# An antibody Fv against a Pseudomonas TonB family protein

The starting design is an antibody Fv whose loops sit across helices and a neighbouring strand of its target, an energy transducer TonB family protein from an unclassified Pseudomonas.

Target: SSAPAAPAAAAVSSSASQAAKQSWQSHLLGHLARYKRYPEHARRRGIEGTSQVRFRLDGHGRVLSVALARSSGNAALDRATLAMIRRASPVPKPPAELLNGDHLEIVAPFIYNLERG

Starting design: VH: EVQLLESGGGLVRPGGSLRLSCAASEFTSSDKAMVWVRQAPGKGLEWVSAIEGGNGNTYYADSVKSRFTISRDNSKNTLYLQMNSLRAEDTAVYYCARDEDDTVGYFELWGRGTLVTVSS VL: QSVLTQPPSVSAAPGQKVAVSCSGSSSDFEFQFVSWYQQLPGTAPKLLIYDNNKRPSGIPDRFSGSKSGTSATLGITGLQTGDEADYYCGTEDPLRASLVFGGGTRLTVL

Numbering is sequential along each chain. Binder residues are marked heavy or light, and all others are the target's. Acidic binder side chains face several target arginines, while hydrophobic light-chain residues cover the strand around Leu68. All structures and binding outcomes here are computed by a model, not measured.

## The arginine-rich face

What does binding do after heavy E100P and light D51N, given that heavy Glu100 pairs with Arg44, and light Asp51 pairs with Arg79 and touches Ala75? Predicted binding drops sharply. No reliable pose emerges, so the lost charges and proline's rigid backbone are only suspects.

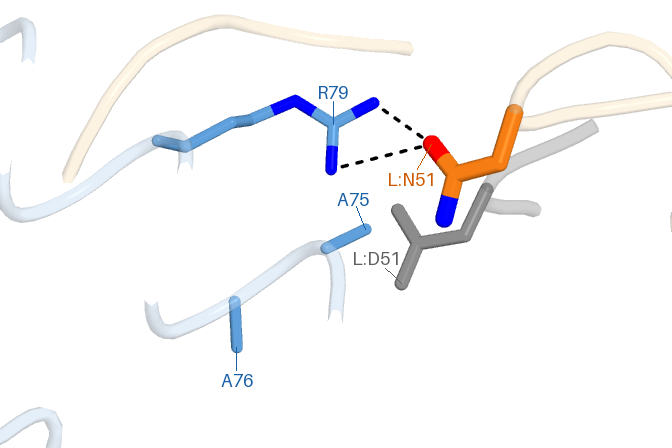
Light D51N, with the old side chain gray, the new one orange, and target Ala75, Ala76 and Arg79 blue. These views use one predicted model apiece and draw its polar contacts as dashes; the text follows the consensus of the predictions, so the two can differ.

Would heavy E52R with light F31M help or hurt, where heavy Glu52 bridges Arg86 and Arg87 and light Phe31 rests on Leu68? The pair is predicted to hurt badly. The model cannot place this candidate confidently; repulsion between arginines is a plausible cause, though neither change is isolated.

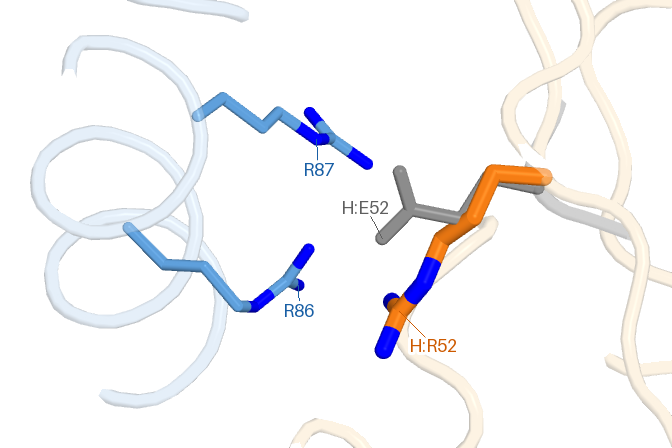
Heavy E52R, laid onto the earlier design's pose, with target Arg86 and Arg87.

Heavy Tyr106 lies against Arg79, while light Pro94 touches Leu82 and hydrogen-bonds to Arg86 through its backbone. Would heavy Y106T with light P94Y beat the running best? Probably not; it falls short in the model. Light Tyr94 keeps those contacts, but heavy Thr106 only grazes Arg79, and heavy Asp102 loses its salt bridge to Arg87. Both losses may contribute.

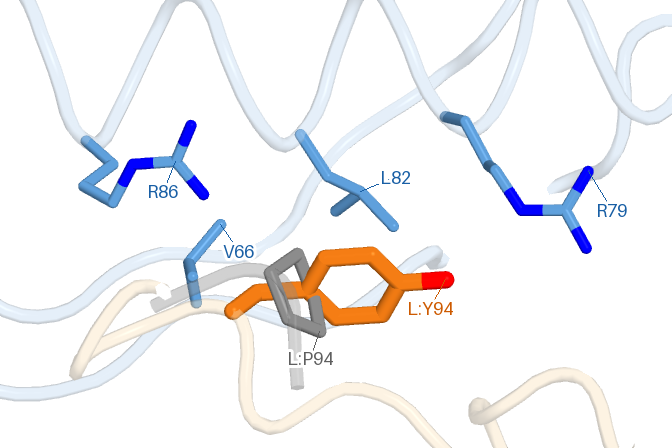
Light P94Y with target Val66, Arg79, Leu82 and Arg86.

Is heavy V104L favourable, at a valine that just brushes Arg79? No, the prediction is unfavourable. The leucine skims Arg86, and heavy Tyr59 loses its hydrogen bond to that arginine. This may outweigh new contacts from heavy Glu52 to Arg87 and from heavy Asp101 to His41 and Arg79.

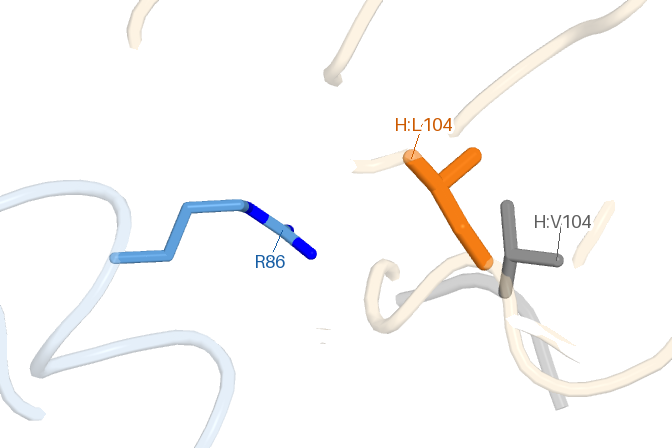
Heavy V104L with target Arg86.

Is light E92H harmful or helpful, given that the glutamate lies against Arg79 in a salt bridge? Very harmful, the model predicts. Histidine makes no lasting target contact, and its ring may fit poorly beside the arginine.

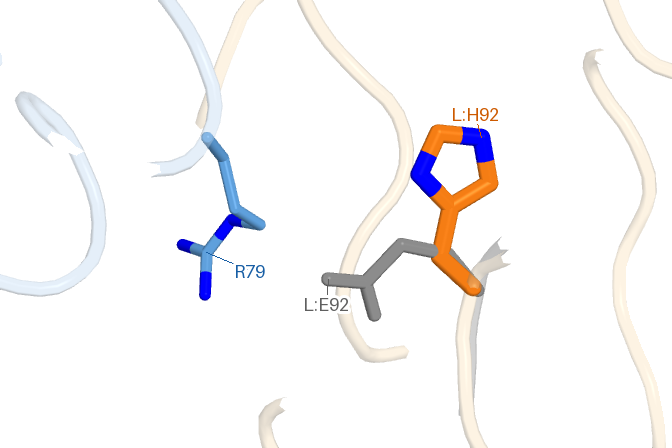
Light E92H with target Arg79.

## Heavy CDR3 and its neighbours

Where does binding go after heavy T103G, which removes a side chain resting on Ala83? Far down, by prediction, with no dependable pose. Glycine may leave a gap and loosen the loop.

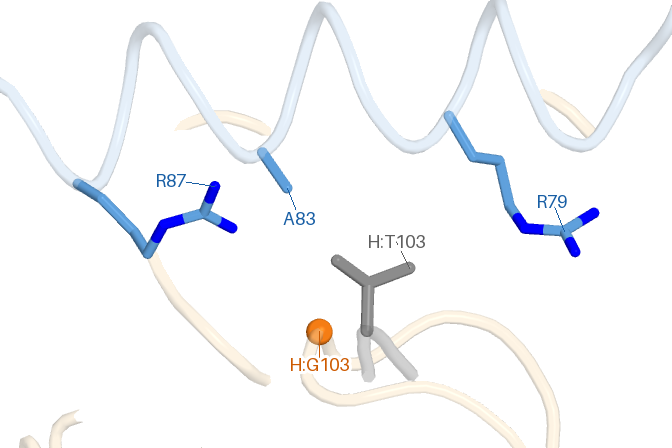
Heavy T103G with target Arg79, Ala83 and Arg87.

Would heavy D101E help or hurt, where the aspartate hydrogen-bonds to the backbone of His41? Neither, really, in the model. Glutamate keeps that bond and reaches Pro39 and the Glu40 backbone, while light Leu95 gains Ser65. The extra contacts bring no evident benefit, and the starting design remains the running best.

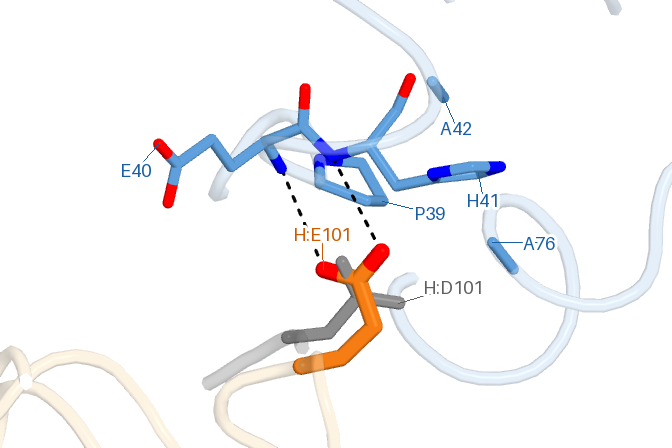
Heavy D101E with target Pro39, Glu40 and His41.

Heavy Asn55 hardly reaches Arg87, and heavy Glu100 pairs with Arg44. Would a candidate with heavy N55Q and heavy E100Q beat the running best? Most likely, yes: predicted binding improves, and both changes are carried forward. Heavy Gln55 only brushes Arg37 and heavy Gln100 has no steady partner. The contacts do not explain the gain, and neither change can be credited alone.

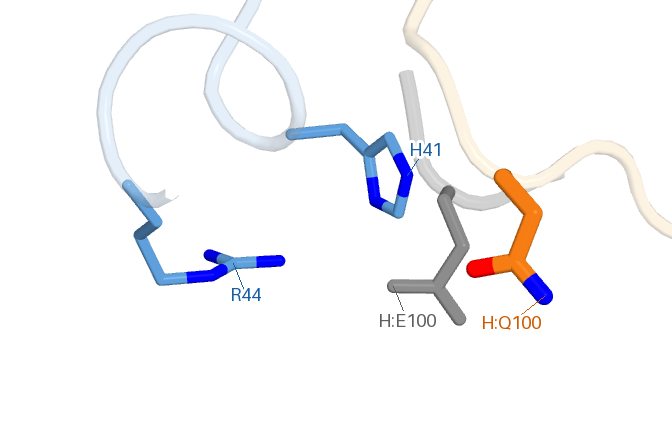
Heavy E100Q with target His41 and Arg44.

## Salt bridges and packing along the helices

Heavy Asp102 bridges Arg37 and Arg87, with a backbone hydrogen bond to the latter, and light Asp51 meets Ala75 and Arg79. Is heavy D102E with light D51Q favourable? No, it is predicted to be strongly unfavourable. The pose becomes uncertain; longer side chains or the lost light-chain charge may spoil closely spaced pairings.

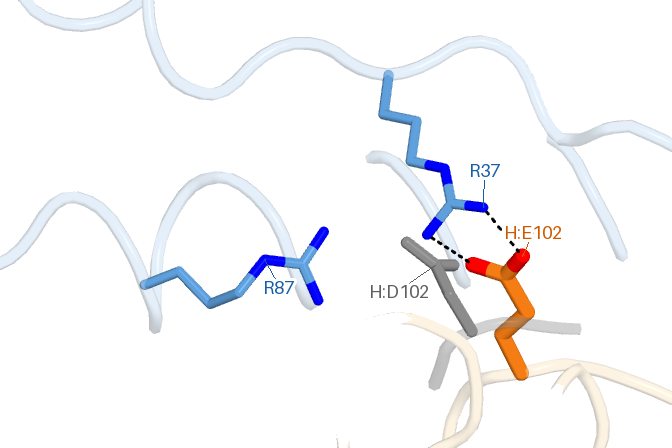
Heavy D102E with target Arg37 and Arg87.

Is heavy E52L with light A97V harmful or helpful, when the glutamate pairs with Arg86 and Arg87 and the alanine touches Arg86? Very harmful in the model, which settles on no reliable pose. Both candidates that replace heavy Glu52 fare badly, suggesting its charge matters, although each includes a second change.

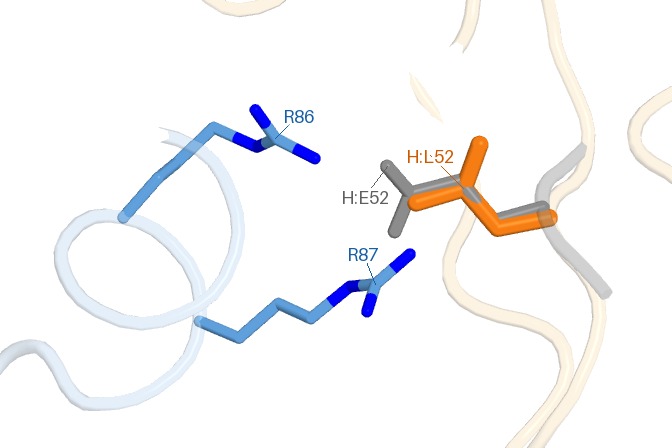
Heavy E52L, laid onto the earlier design's pose, with target Arg86 and Arg87.

What happens to binding when light D51W alone replaces the aspartate that meets Ala75 and Arg79? It is predicted to fall steeply, with no trustworthy pose. Taken with the asparagine and glutamine candidates, this suggests that the site needs a small acid.

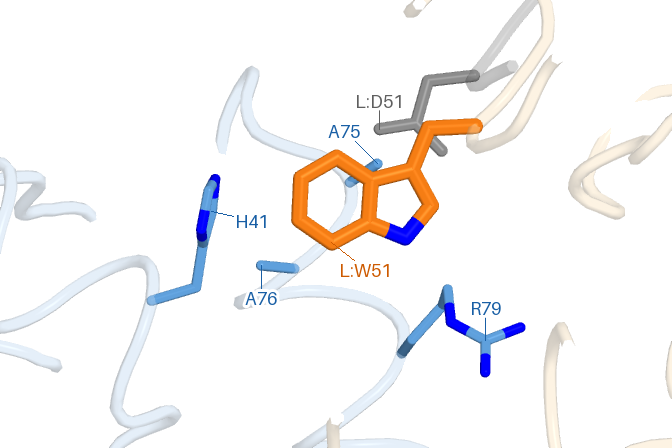
Light D51W with target His41, Ala75, Ala76 and Arg79.

Would heavy T103S help or hurt, now that the threonine rests on Ala83 and hydrogen-bonds to Arg86? It is expected to hurt. Serine only grazes Arg79, Ala83 and Arg87. Since glycine also loses, threonine's branched side chain probably helps seat the loop.

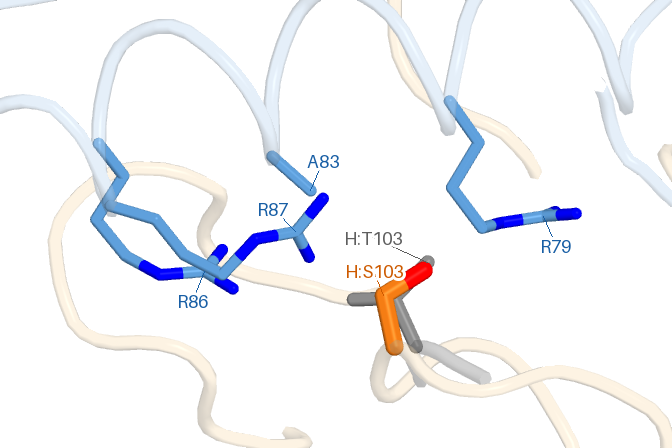
Heavy T103S with target Arg79, Ala83, Arg86 and Arg87.

## The rim of the interface

Would heavy D101W beat the running best, in which the aspartate merely skims Pro39, His41 and Ala76? Probably not; its computed binding is weaker. Tryptophan settles against His41 and Ala76, while light Phe33 and light Glu92 gain contacts with Arg79. These additions leave the loss unexplained.

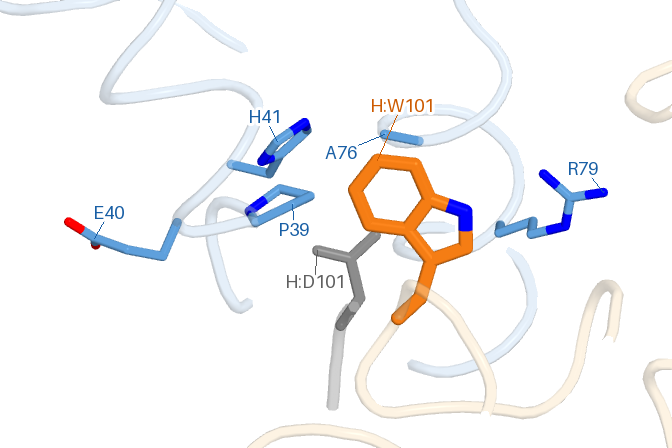
Heavy D101W with target His41, Ala76 and Arg79.

Is light D28N favourable, at an aspartate that scarcely reaches Ala67? It is predicted to be neutral and is not kept. Asparagine makes the same faint contact, so charge seems to matter little here.

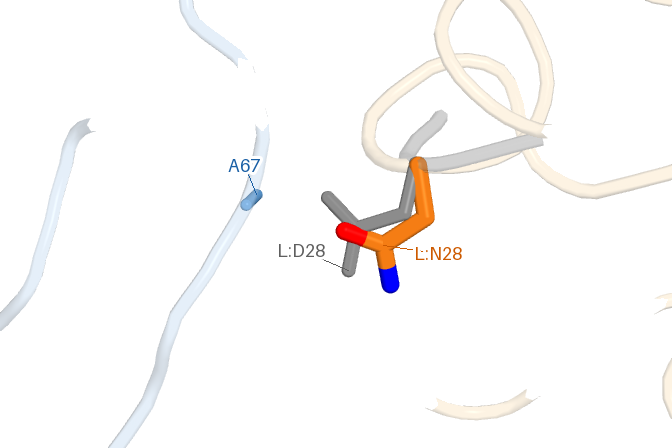
Light D28N with target Ala67.

Is heavy D101S harmful or helpful, shortening the residue that skims Pro39, His41 and Ala76? Neither; the prediction is roughly level, and the running best stands. Serine has no steady target contact, though light Glu92 regains its salt bridge to Arg79. The acid at heavy position 101 appears dispensable.

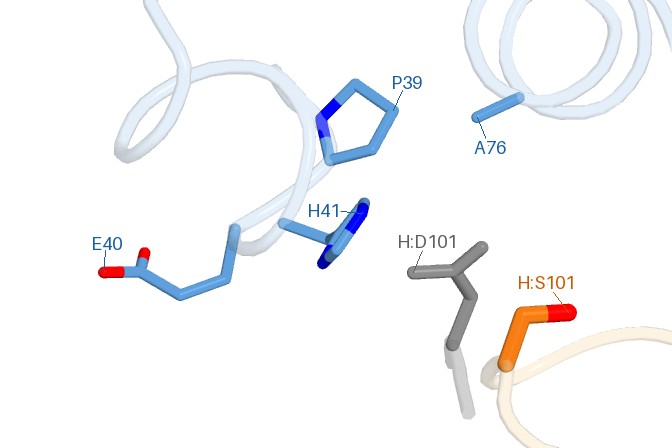
Heavy D101S with target Pro39, Glu40, His41 and Ala76.

## The light-chain loops

Which way does binding move after light E92P, now that this glutamate only brushes Arg79 in the running best? Up, by prediction, and the change is carried forward. Proline touches Arg79 just as faintly, so contacts do not explain the gain. It may steady the loop in a way histidine cannot, although histidine replaces a salt-bridged glutamate in the earlier candidate, making the comparison imperfect.

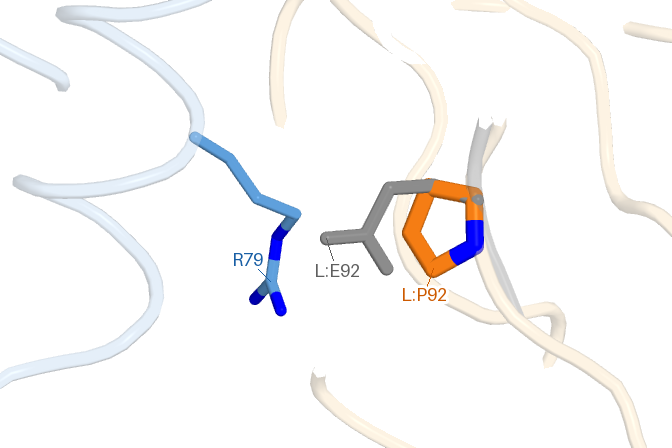
Light E92P with target Arg79.

Light Phe31 covers Leu68 and Ala69, while light Pro94 touches Val66 and Leu82 and bonds through its backbone to Arg86. Would light F31R with light P94L help or hurt? The model expects it to hurt greatly. Light Arg31 touches Leu68 and hydrogen-bonds to its backbone, but sits near the like-charged Arg54. Light Leu94 keeps Leu82 and Arg86 but loses Val66, and heavy Tyr59 stops packing against Arg86. Repulsion and poorer packing may share the blame.

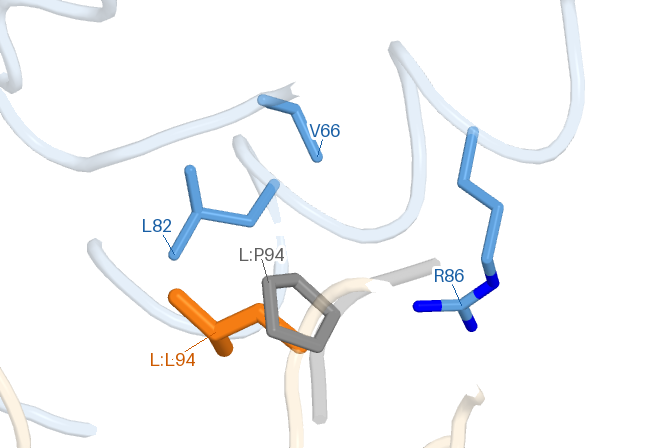
Light P94L with target Val66, Leu82 and Arg86.

## The interface as a whole

The best design overall carries heavy N55Q, heavy E100Q and light E92P. It is predicted to bind better than the start, with moderate confidence in the modelled interface.

Final design: VH: EVQLLESGGGLVRPGGSLRLSCAASEFTSSDKAMVWVRQAPGKGLEWVSAIEGGQGNTYYADSVKSRFTISRDNSKNTLYLQMNSLRAEDTAVYYCARDQDDTVGYFELWGRGTLVTVSS VL: QSVLTQPPSVSAAPGQKVAVSCSGSSSDFEFQFVSWYQQLPGTAPKLLIYDNNKRPSGIPDRFSGSKSGTSATLGITGLQTGDEADYYCGTPDPLRASLVFGGGTRLTVL

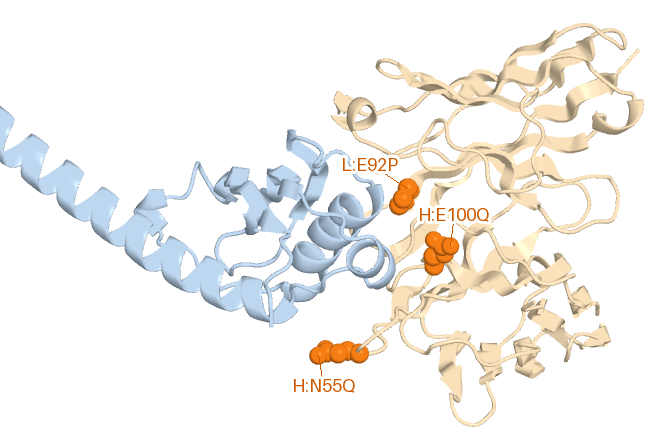
The final complex, with the target pale blue, the binder pale orange and the side chains that differ from the start as orange spheres.

What does this target want from a binder? The predictions favour acids facing its arginines: heavy Glu52 at Arg86 and Arg87, heavy Asp102 at Arg37 and Arg87, and light Asp51 at Arg79. Heavy Asp31, never varied, also pairs with Arg37.

Around these charges they favour close packing, with branched heavy Thr103 on Ala83, heavy Tyr106 on Arg79 and heavy Tyr59 on Arg86. Hydrophobic light Phe31, light Pro94 and light Leu95 cover the strand, and light Phe33 meets the helix at Ala75. Single changes support light Asp51 and heavy Thr103 directly; the rest is inferred from paired changes or contacts. The predictions also prefer proline at light 92 and the two glutamines together at heavy 55 and 100, despite their sparse contacts.

They argue against removing the central acids, placing positive charge near target arginines, trimming heavy Thr103, or putting histidine at light 92 or tryptophan at heavy 101. Extra contacts at the rim do not by themselves improve predicted binding.